Substitutions in an antibody Fv against a HicB-like antitoxin domain protein

Target, a HicB-like antitoxin domain-containing protein: MQKYLVIFEKADNNYSAYSPDIPGCIATGTTRKEAEKNIKEAINLHLEGLTSDGLPAPEPSSSTEYIEV

Starting Fv: VH: QVQLVQSGAEVKKPGASVKVSCKASGYTSTGRLIHWVRQAPGQGLEWMGYISFYSGNTSYHQNFKDRVTMTRDTSISTAYMELSRLRSDDTAVYYCAREPHRYSTEETFDIWGQGTTVTVSS VL: DIVMSQSPSSLSASVGDRVTITCKSSQSVIVKRLGRNLLAWYQQKPGKSPKLLIYWASNRASGVPDRFSGSGSGTDFTLTISSLQPEDFATYYCQQGFNGYTFGQGTKLEIK

The predicted pose of the binder on its target:
């Protein structure tokens, strides 16, 4: 089971989501939970497309840290 | 050649149900979303919802949520849209459409079926 | 739903003219950190299925002539046909994919 970092951006009326390790793969939702469901689906569709074309999945390589300032 | 081929025209009475099929050919469809969009005579386009061939997950527009069911059969590369409790204002051409992404999401529809005319009359 | 308003509702133009159609969304349709507008344009000829012209506001779909271009960002978008051809007679729709999926009401282009 692979894990990809997902970043959520809150807009005034919804959320957008993407993974730094999967360029071009984005999703939106009216709630954080909906955006999370949708980015999971988008990542799975992306990986399925790569598999269908005989290409390897991107290596998960991103991490995050909150830094006190 | 990638195509979406839909089932033929339907004439229905109010209160009945209709089930429209959409068969994909010329590609493997397991990693794609199939959307359903309708167009009443002389009117614009109205998004109804989608189904994922990969997961079977669906998302329905609120206006159709209580009456629409979308399914798929991956063994024959076919998606279905069933609309129940038909009314005269459900008379429209119903399209299936593919989202074009292989490696990214575009939130657009690059391949459309030819359309299925559904007429609801008493 | 995000409301998509197109202008004009219809227009007539001559072969060779430059044509501009606008689309305005009730809410922004941009993913800000990616700079990506989730906005598409479609062409529909009478009795035919819609055909994708432009995605992400300004990217031309495969096989679409370069006389078609899109521009704009956020809430205000434009489809331009730089030199109108007889086969461009159609109705044009914008569509957002930022929050659900909604289409503009359409712009009918008639050739004089």
């Amino acid at each position: 089971m692979q894990k990809y970092l997902v970043i959520f951006e809150k807009a005034d009326n919804n959320y957008s989501a993407y993974s730094p390790d999967i360029p071009g793969c984005i999703a939106t939702g009216t709630t954080r939970k909906e955006a999370e469901k949708n980015i999971k689906e988008a990542i799975n569709l992306h990986l399925e497309g790569l598999t269908s074309d005989g290409l390897p999945a991107p290596e998960p390589s991103s991490s995050t840290e909150y830094i006190e300032v | 050649q990638v195509q979406l081929v839909q089932s033929g025209a339907e004439v229905k009475k109010p209160g009945a149900s209709v089930k429209v099929s959409c068969k994909a050919s010329g590609y493997t469809s397991t990693g794609r979303l199939i959307h359903w969009v309708r167009q009443a005579p002389g009117q614009g386009l109205e998004w109804m919802g989608y189904i994922s061939f990969y997961s079977g997950n669906t998302s329905y527009h609120q206006n159709f949520k209580d009456r629409v069911t979308m399914t798929r059969d991956t063994s024959i590369s076919t998606a279905y849209m069933e609309l129940s409790r038909l009314r005269s204002d459900d008379t429209a051409v119903y399209y299936c459409a593919r989202e074009p992404h292989r490696y990214s999401t575009e939130e657009t529809f690059d391949i459309w079926g030819q359309g299925t005319t559904v007429t609801v009359s008493s | 739903d995000i409301v998509m308003s197109q202008s004009p509702s219809s227009l007539s133009a001559s072969v060779g003219d430059r044509v501009t159609i606008t689309c305005k969304s009730s809410q922004s349709v941009i993913v800000k950190r990616l700079g990506r507008n989730l906005l598409a344009w479609y062409q529909q000829k009478p009795g035919k299925s819609p055909k994708l012209l432009i995605y992400w506001a300004s990217n031309r779909a495969s096989g679409v002539p370069d006389r078609f271009s899109g521009s704009g960002s956020g809430t205000d978008f434009t489809l331009t046909i730089s030199s109108l051809q007889p086969e461009d007679f159609a109705t044009y729709y914008c569509q957002q994919g930022f929050n659900g999926y909604t289409f503009g009401q359409g712009t009918k282009l008639e050739i004089k």

The site spanned a helix and a neighboring patch of strands and loops. The heavy chain (HC) lay along the helix from target E41 to D53, and its CDR-H3 also reached target G24 and I26. The light chain (LC) covered target strand residues E9, S16, Y18, I26 and T28 and the loop at N13 and N14.

Binder residues carry an HC or LC label, unlabeled residues belong to the target, and numbering is sequential along each chain. Each round modified the best design so far, called the parent. All structures and outcomes were computed from predictions of the interface rather than measured.

Round 1 combined LC R36->Y with LC F98->Q, and the calculation rated the pair level with the parent, which stayed. LC Y36 lay against I26 as the arginine had. LC Q98 kept a backbone hydrogen bond to N14 but lost the one to T28, along with the ring's packing on both. Heavy chain contacts also shifted, and a new salt bridge from HC R102 to D53 may have offset the losses.

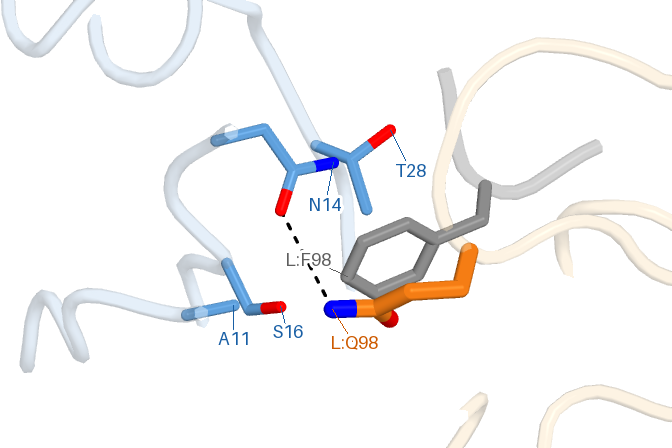
LC F98->Q beside target A11, N14, S16 and T28, with the old side chain gray, the new one orange and the target's residues blue. Dashes in these pictures mark polar contacts in a single prediction; some don't hold up in repeat predictions, and the text doesn't count them.

In round 2, HC Y50->F and LC V31->P were disfavored by the calculation and dropped. HC Y50 had only grazed N38, while LC V31 in CDR-L1 had rested on S16. The variant could not be placed reliably on the target. Proline restricts the backbone and may have distorted CDR-L1, though the two substitutions were not separated.

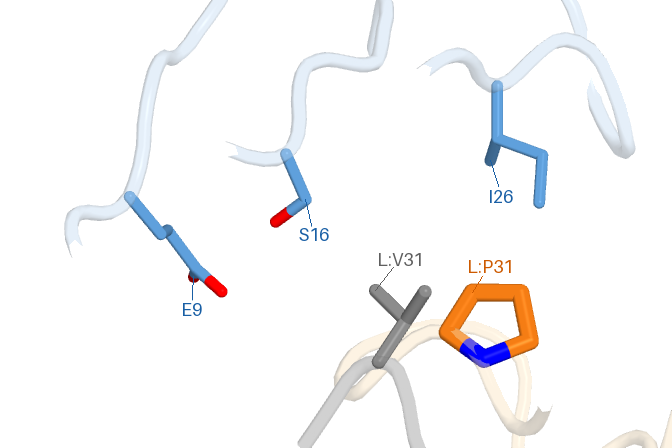
LC V31->P with target E9, S16 and I26.

Round 3 tried HC E106->V alone, which made no clear difference and was not kept. Neither side chain held a consistent contact from this CDR-H3 position. Nearby, HC R102 gained a salt bridge to D53 while HC Y103 stopped packing against H46, possibly an even trade.

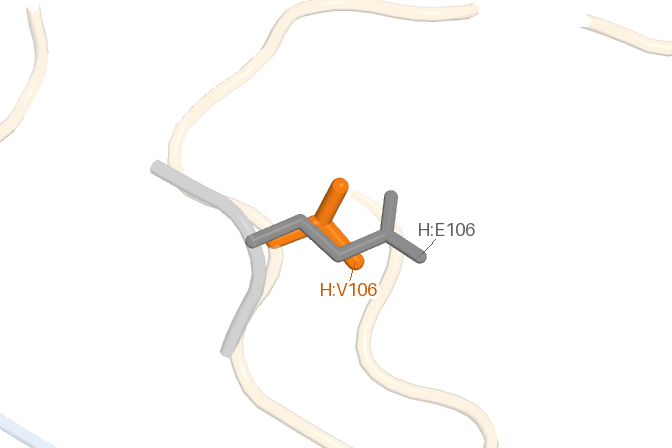
HC E106->V, with no target residue near enough to draw.

Round 4 paired LC R33->G with LC F98->W. The calculation strongly favored the variant, and it became the parent. LC G33 gave up the arginine's packing against E9 but kept the backbone hydrogen bond to it, which needs no side chain. LC W98 still bonded to N14 through its backbone, but its larger ring sat on S16 and contact with T28 disappeared. Elsewhere, HC Y54 reached E41, LC V31 reached Y18, and LC Q27 exchanged a bond to N13 for packing against D12. This round alone could not assign the credit.

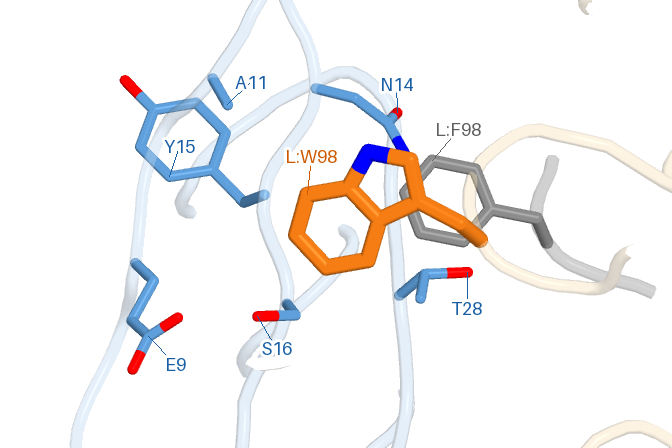
LC F98->W among target A11, N14, S16 and T28.

HC S55->H and LC G33->H, in round 5, were strongly disfavored and discarded. In the parent, HC S55 hydrogen-bonded to E41 on the helix, and the LC G33 backbone bonded to E9. No dependable pose emerged for the variant, so crowding by a ring at either position was only a possible explanation.

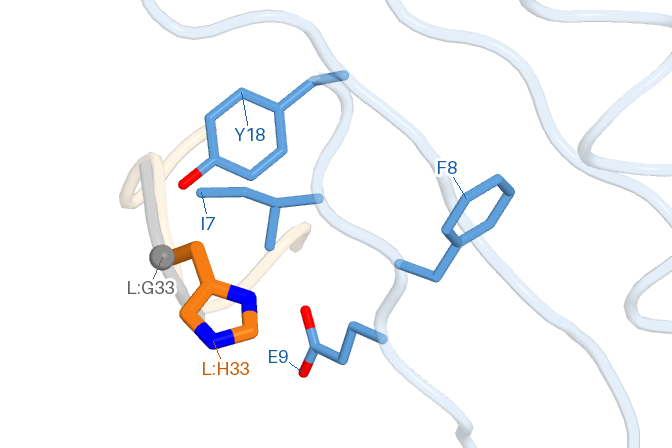
LC G33->H near target I7, F8, E9 and Y18.

Round 6 introduced HC S55->M and LC R36->N, which the calculation disfavored, leaving the parent in place. HC M55 merely leaned on E41, where the serine had made a hydrogen bond, and HC Y54 lost its own contact with that residue. LC N36 still touched I26. A hydroxyl suits a carboxylate better than methionine does, making the heavy chain change a plausible cause.

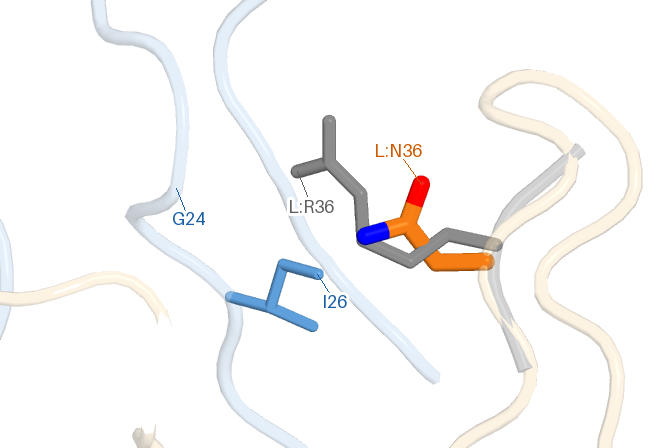
LC R36->N next to target G24 and I26.

In round 7, LC K32->M was neither favored nor disfavored, and the lysine stayed. Both residues hydrogen-bonded to E9 through the backbone. The positive charge therefore seemed to add little, despite its acidic neighbor on the target.

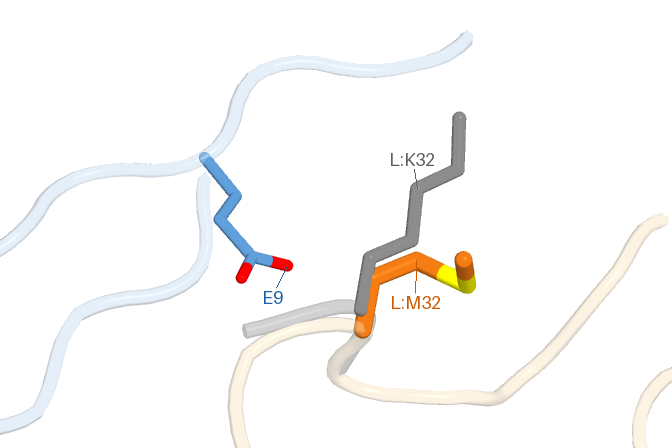
LC K32->M beside target E9.

Round 8 brought HC N57->S together with HC T105->Y, a pair that was disfavored and set aside. HC N57 had only brushed K37, and serine made no lasting contact. HC T105 had hydrogen-bonded to the backbones of G24 and I26, whereas tyrosine engaged neither. LC R36 also came away from I26. The loosening around I26 from both chains may have outweighed new contacts elsewhere, including HC H101 against G49.

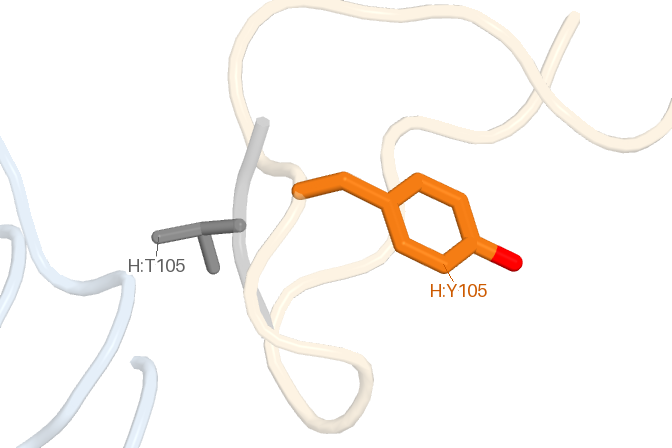
HC T105->Y, with the old binder laid onto the new pose and no target residue near enough to draw.

For HC Y54->N with LC G33->K, in round 9, the calculation strongly disfavored the variant, and the parent remained. The HC Y54 ring had lain across E41 and L45, a surface that a small polar asparagine would cover poorly. Lysine added bulk where LC G33 had bonded to E9, although the starting design had accommodated arginine there. Without a trustworthy model of the complex, the cause stayed uncertain.

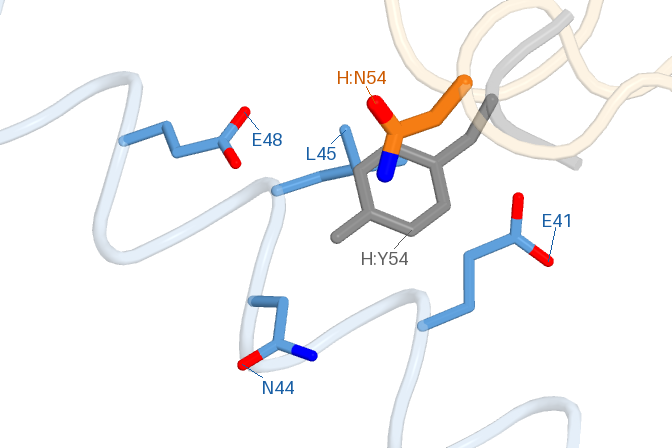
HC Y54->N against target E41, N44, L45 and E48.

Round 10 tested LC L34->W and LC W56->L, which were strongly disfavored and not retained. LC L34 had fitted against the hydrophobic pair Y18 and I26. Tryptophan kept Y18 but left I26 for P23 and G24, and LC V31 lost Y18 too. In CDR-L2, LC L56 did not maintain the original ring's contact with G24. Both positions stayed hydrophobic, suggesting that size and shape mattered here.

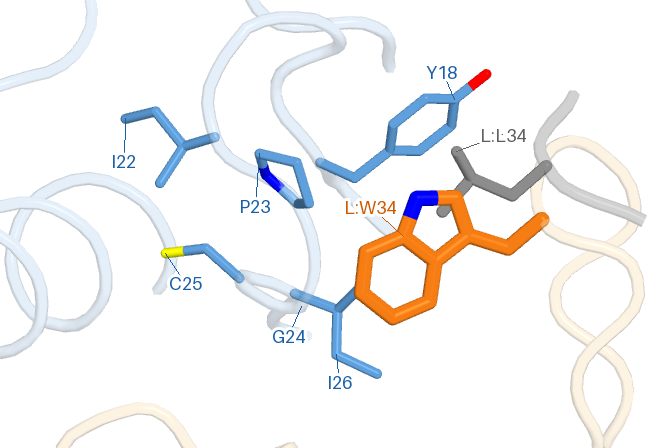
LC L34->W with target Y18, P23, G24 and I26.

Round 11 made the single reversion LC W98->F, which was favored by the calculation and carried forward. Phenylalanine rested on A11 instead of S16, kept the backbone bond to N14 and recovered the one to T28. LC Q27 also regained its bond to N13. The smaller ring probably let CDR-L3 sit better against the strand. The new parent differed from the start only by LC R33->G, so the gain in round 4 could now be traced to the glycine.

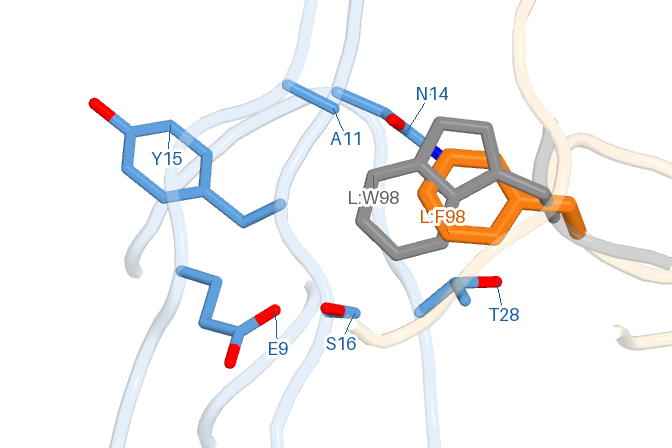
LC W98->F among target A11, N14, S16 and T28.

In round 12, HC R32->Y and HC E107->Q were favored, and both entered the parent. HC position 32 only skimmed L45 before and after. HC E107 had scarcely reached I26, but glutamine hydrogen-bonded to its backbone. An amide can donate a hydrogen bond where a carboxylate cannot, which offered a likely explanation, although neither substitution was tested alone.

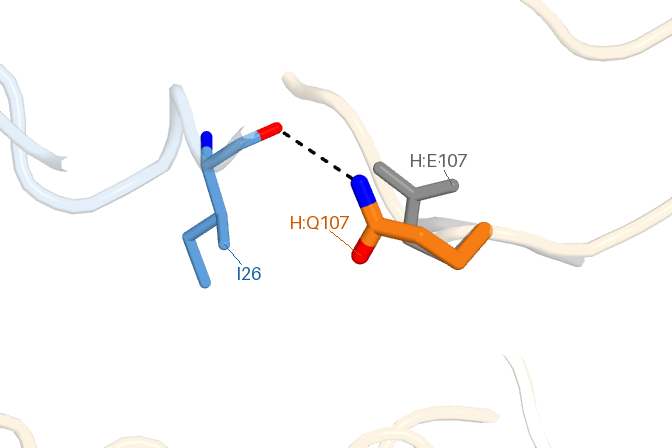
HC E107->Q beside target I26.

The calculation was indifferent to HC Y103->F in round 13, so tyrosine was retained. HC Y103 had hydrogen-bonded to H46, G49 and D53 and nestled against G49 and L50, while phenylalanine made only glancing contact with D53. Contacts from CDR-H3 to G24 also vanished. Neighbors appeared to compensate, as the HC H101 backbone bonded to H46, HC R102 met L50 and HC L33 met L45.

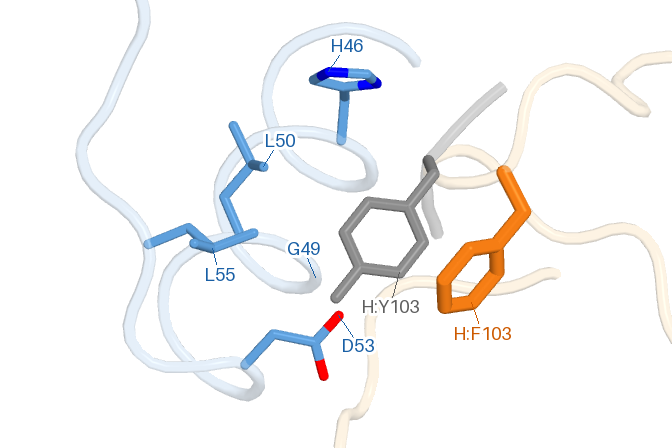
HC Y103->F with target H46, G49, L50, D53 and L55.

Round 14 combined HC R102->F with LC F98->W and was disfavored, so neither was kept. HC R102 had lain against G49, hydrogen-bonded to S52 and formed a salt bridge with D53, and phenylalanine preserved none of this. LC W98 again lacked the backbone bond to T28. Since tryptophan had already ranked below phenylalanine there, the cost of removing the arginine could not be isolated.

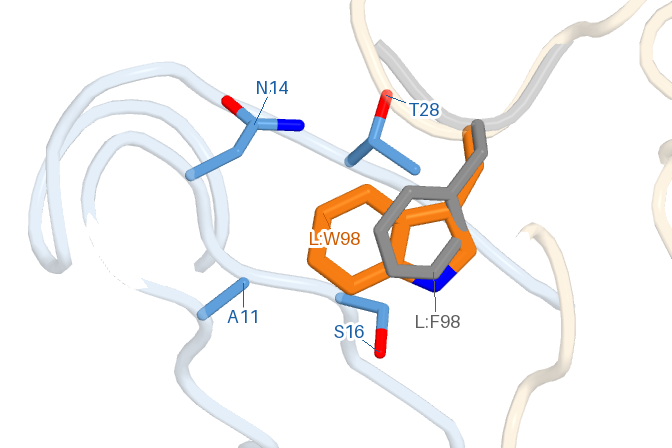
LC F98->W near target A11, N14, S16 and T28.

In round 15, HC T105->P with LC R36->I came out about even with the parent and was not adopted. Proline lost the threonine's hydrogen bonds to G24 and I26. LC I36 kept the packing against I26 but not the arginine's bond to the P23 backbone. In possible compensation, HC E106 bonded to the I26 backbone and LC W56 settled against G24.

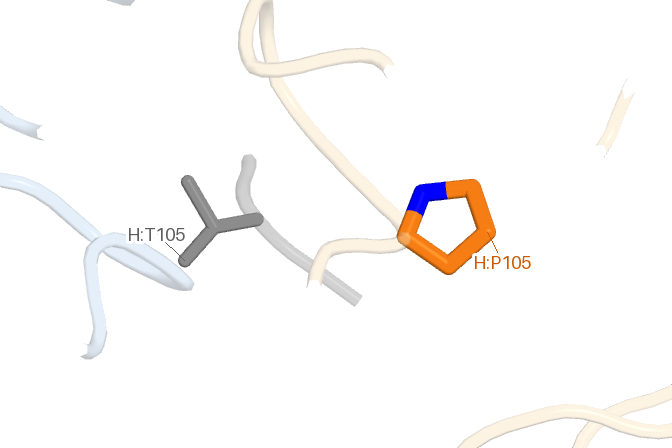
HC T105->P, with the old binder overlaid on the new pose and no target residue close enough to show.

Round 16 paired HC T105->E with LC R36->I, and the calculation favored this variant, making it the parent. LC I36 again rested on I26, and glutamate, like proline, held no stable target contact. Along the helix, the backbones of HC H101 and HC R102 took over bonding to H46 from HC Y103, and HC L33 met L45. Only HC position 105 distinguished this variant from the previous one, so glutamate's advantage over proline was probably indirect, perhaps through the shape of CDR-H3.

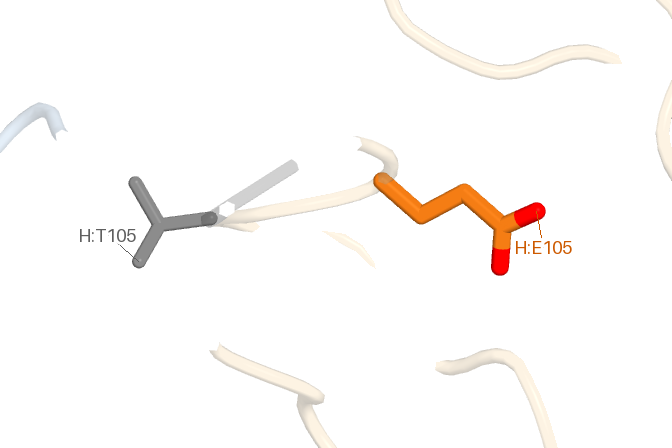
HC T105->E, with the old binder superposed on the new pose and no target residue within drawing range.

The round 16 design was the best overall and was strongly favored over the start, with a confidently predicted interface. It carried HC R32->Y, HC T105->E, HC E107->Q, LC R33->G and LC R36->I.

Final Fv: VH: QVQLVQSGAEVKKPGASVKVSCKASGYTSTGYLIHWVRQAPGQGLEWMGYISFYSGNTSYHQNFKDRVTMTRDTSISTAYMELSRLRSDDTAVYYCAREPHRYSEEQTFDIWGQGTTVTVSS VL: DIVMSQSPSSLSASVGDRVTITCKSSQSVIVKGLGINLLAWYQQKPGKSPKLLIYWASNRASGVPDRFSGSGSGTDFTLTISSLQPEDFATYYCQQGFNGYTFGQGTKLEIK

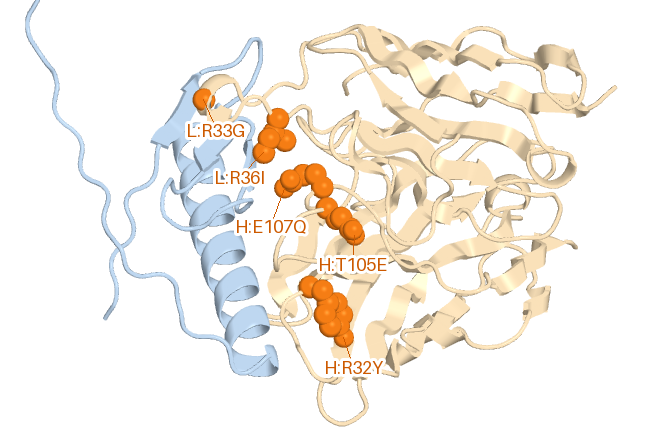
The whole final complex, with the target pale blue, the binder pale orange and the side chains that differ from the start as orange spheres.

Along the target's helix, the predictions favored designs with small hydroxyl side chains at HC S52 and HC S55 for E41, leucine at HC 33 and an aromatic ring at HC 54 over L45, and arginine at HC 102 facing D53. The CDR-H3 backbone held H46, and the favored designs offered the I26 backbone an amide at HC 107. HC 105 needed no direct contact, and the best design had glutamate there.

On the strands, the predictions favored glycine at LC 33 beside E9 and phenylalanine over tryptophan at LC 98, where the backbone bonded to N14 and T28. The best design covered Y18 and I26 with the moderately sized aliphatic residues LC V31, LC L34 and LC I36, and set LC W56 against G24. The substitutions to avoid, with the caution that each was tested in a pair, were proline at LC 31, bulkier residues at HC 55 or LC 34, loss of the ring at HC 54 or LC 56, and aromatic replacements at HC 102 or HC 105.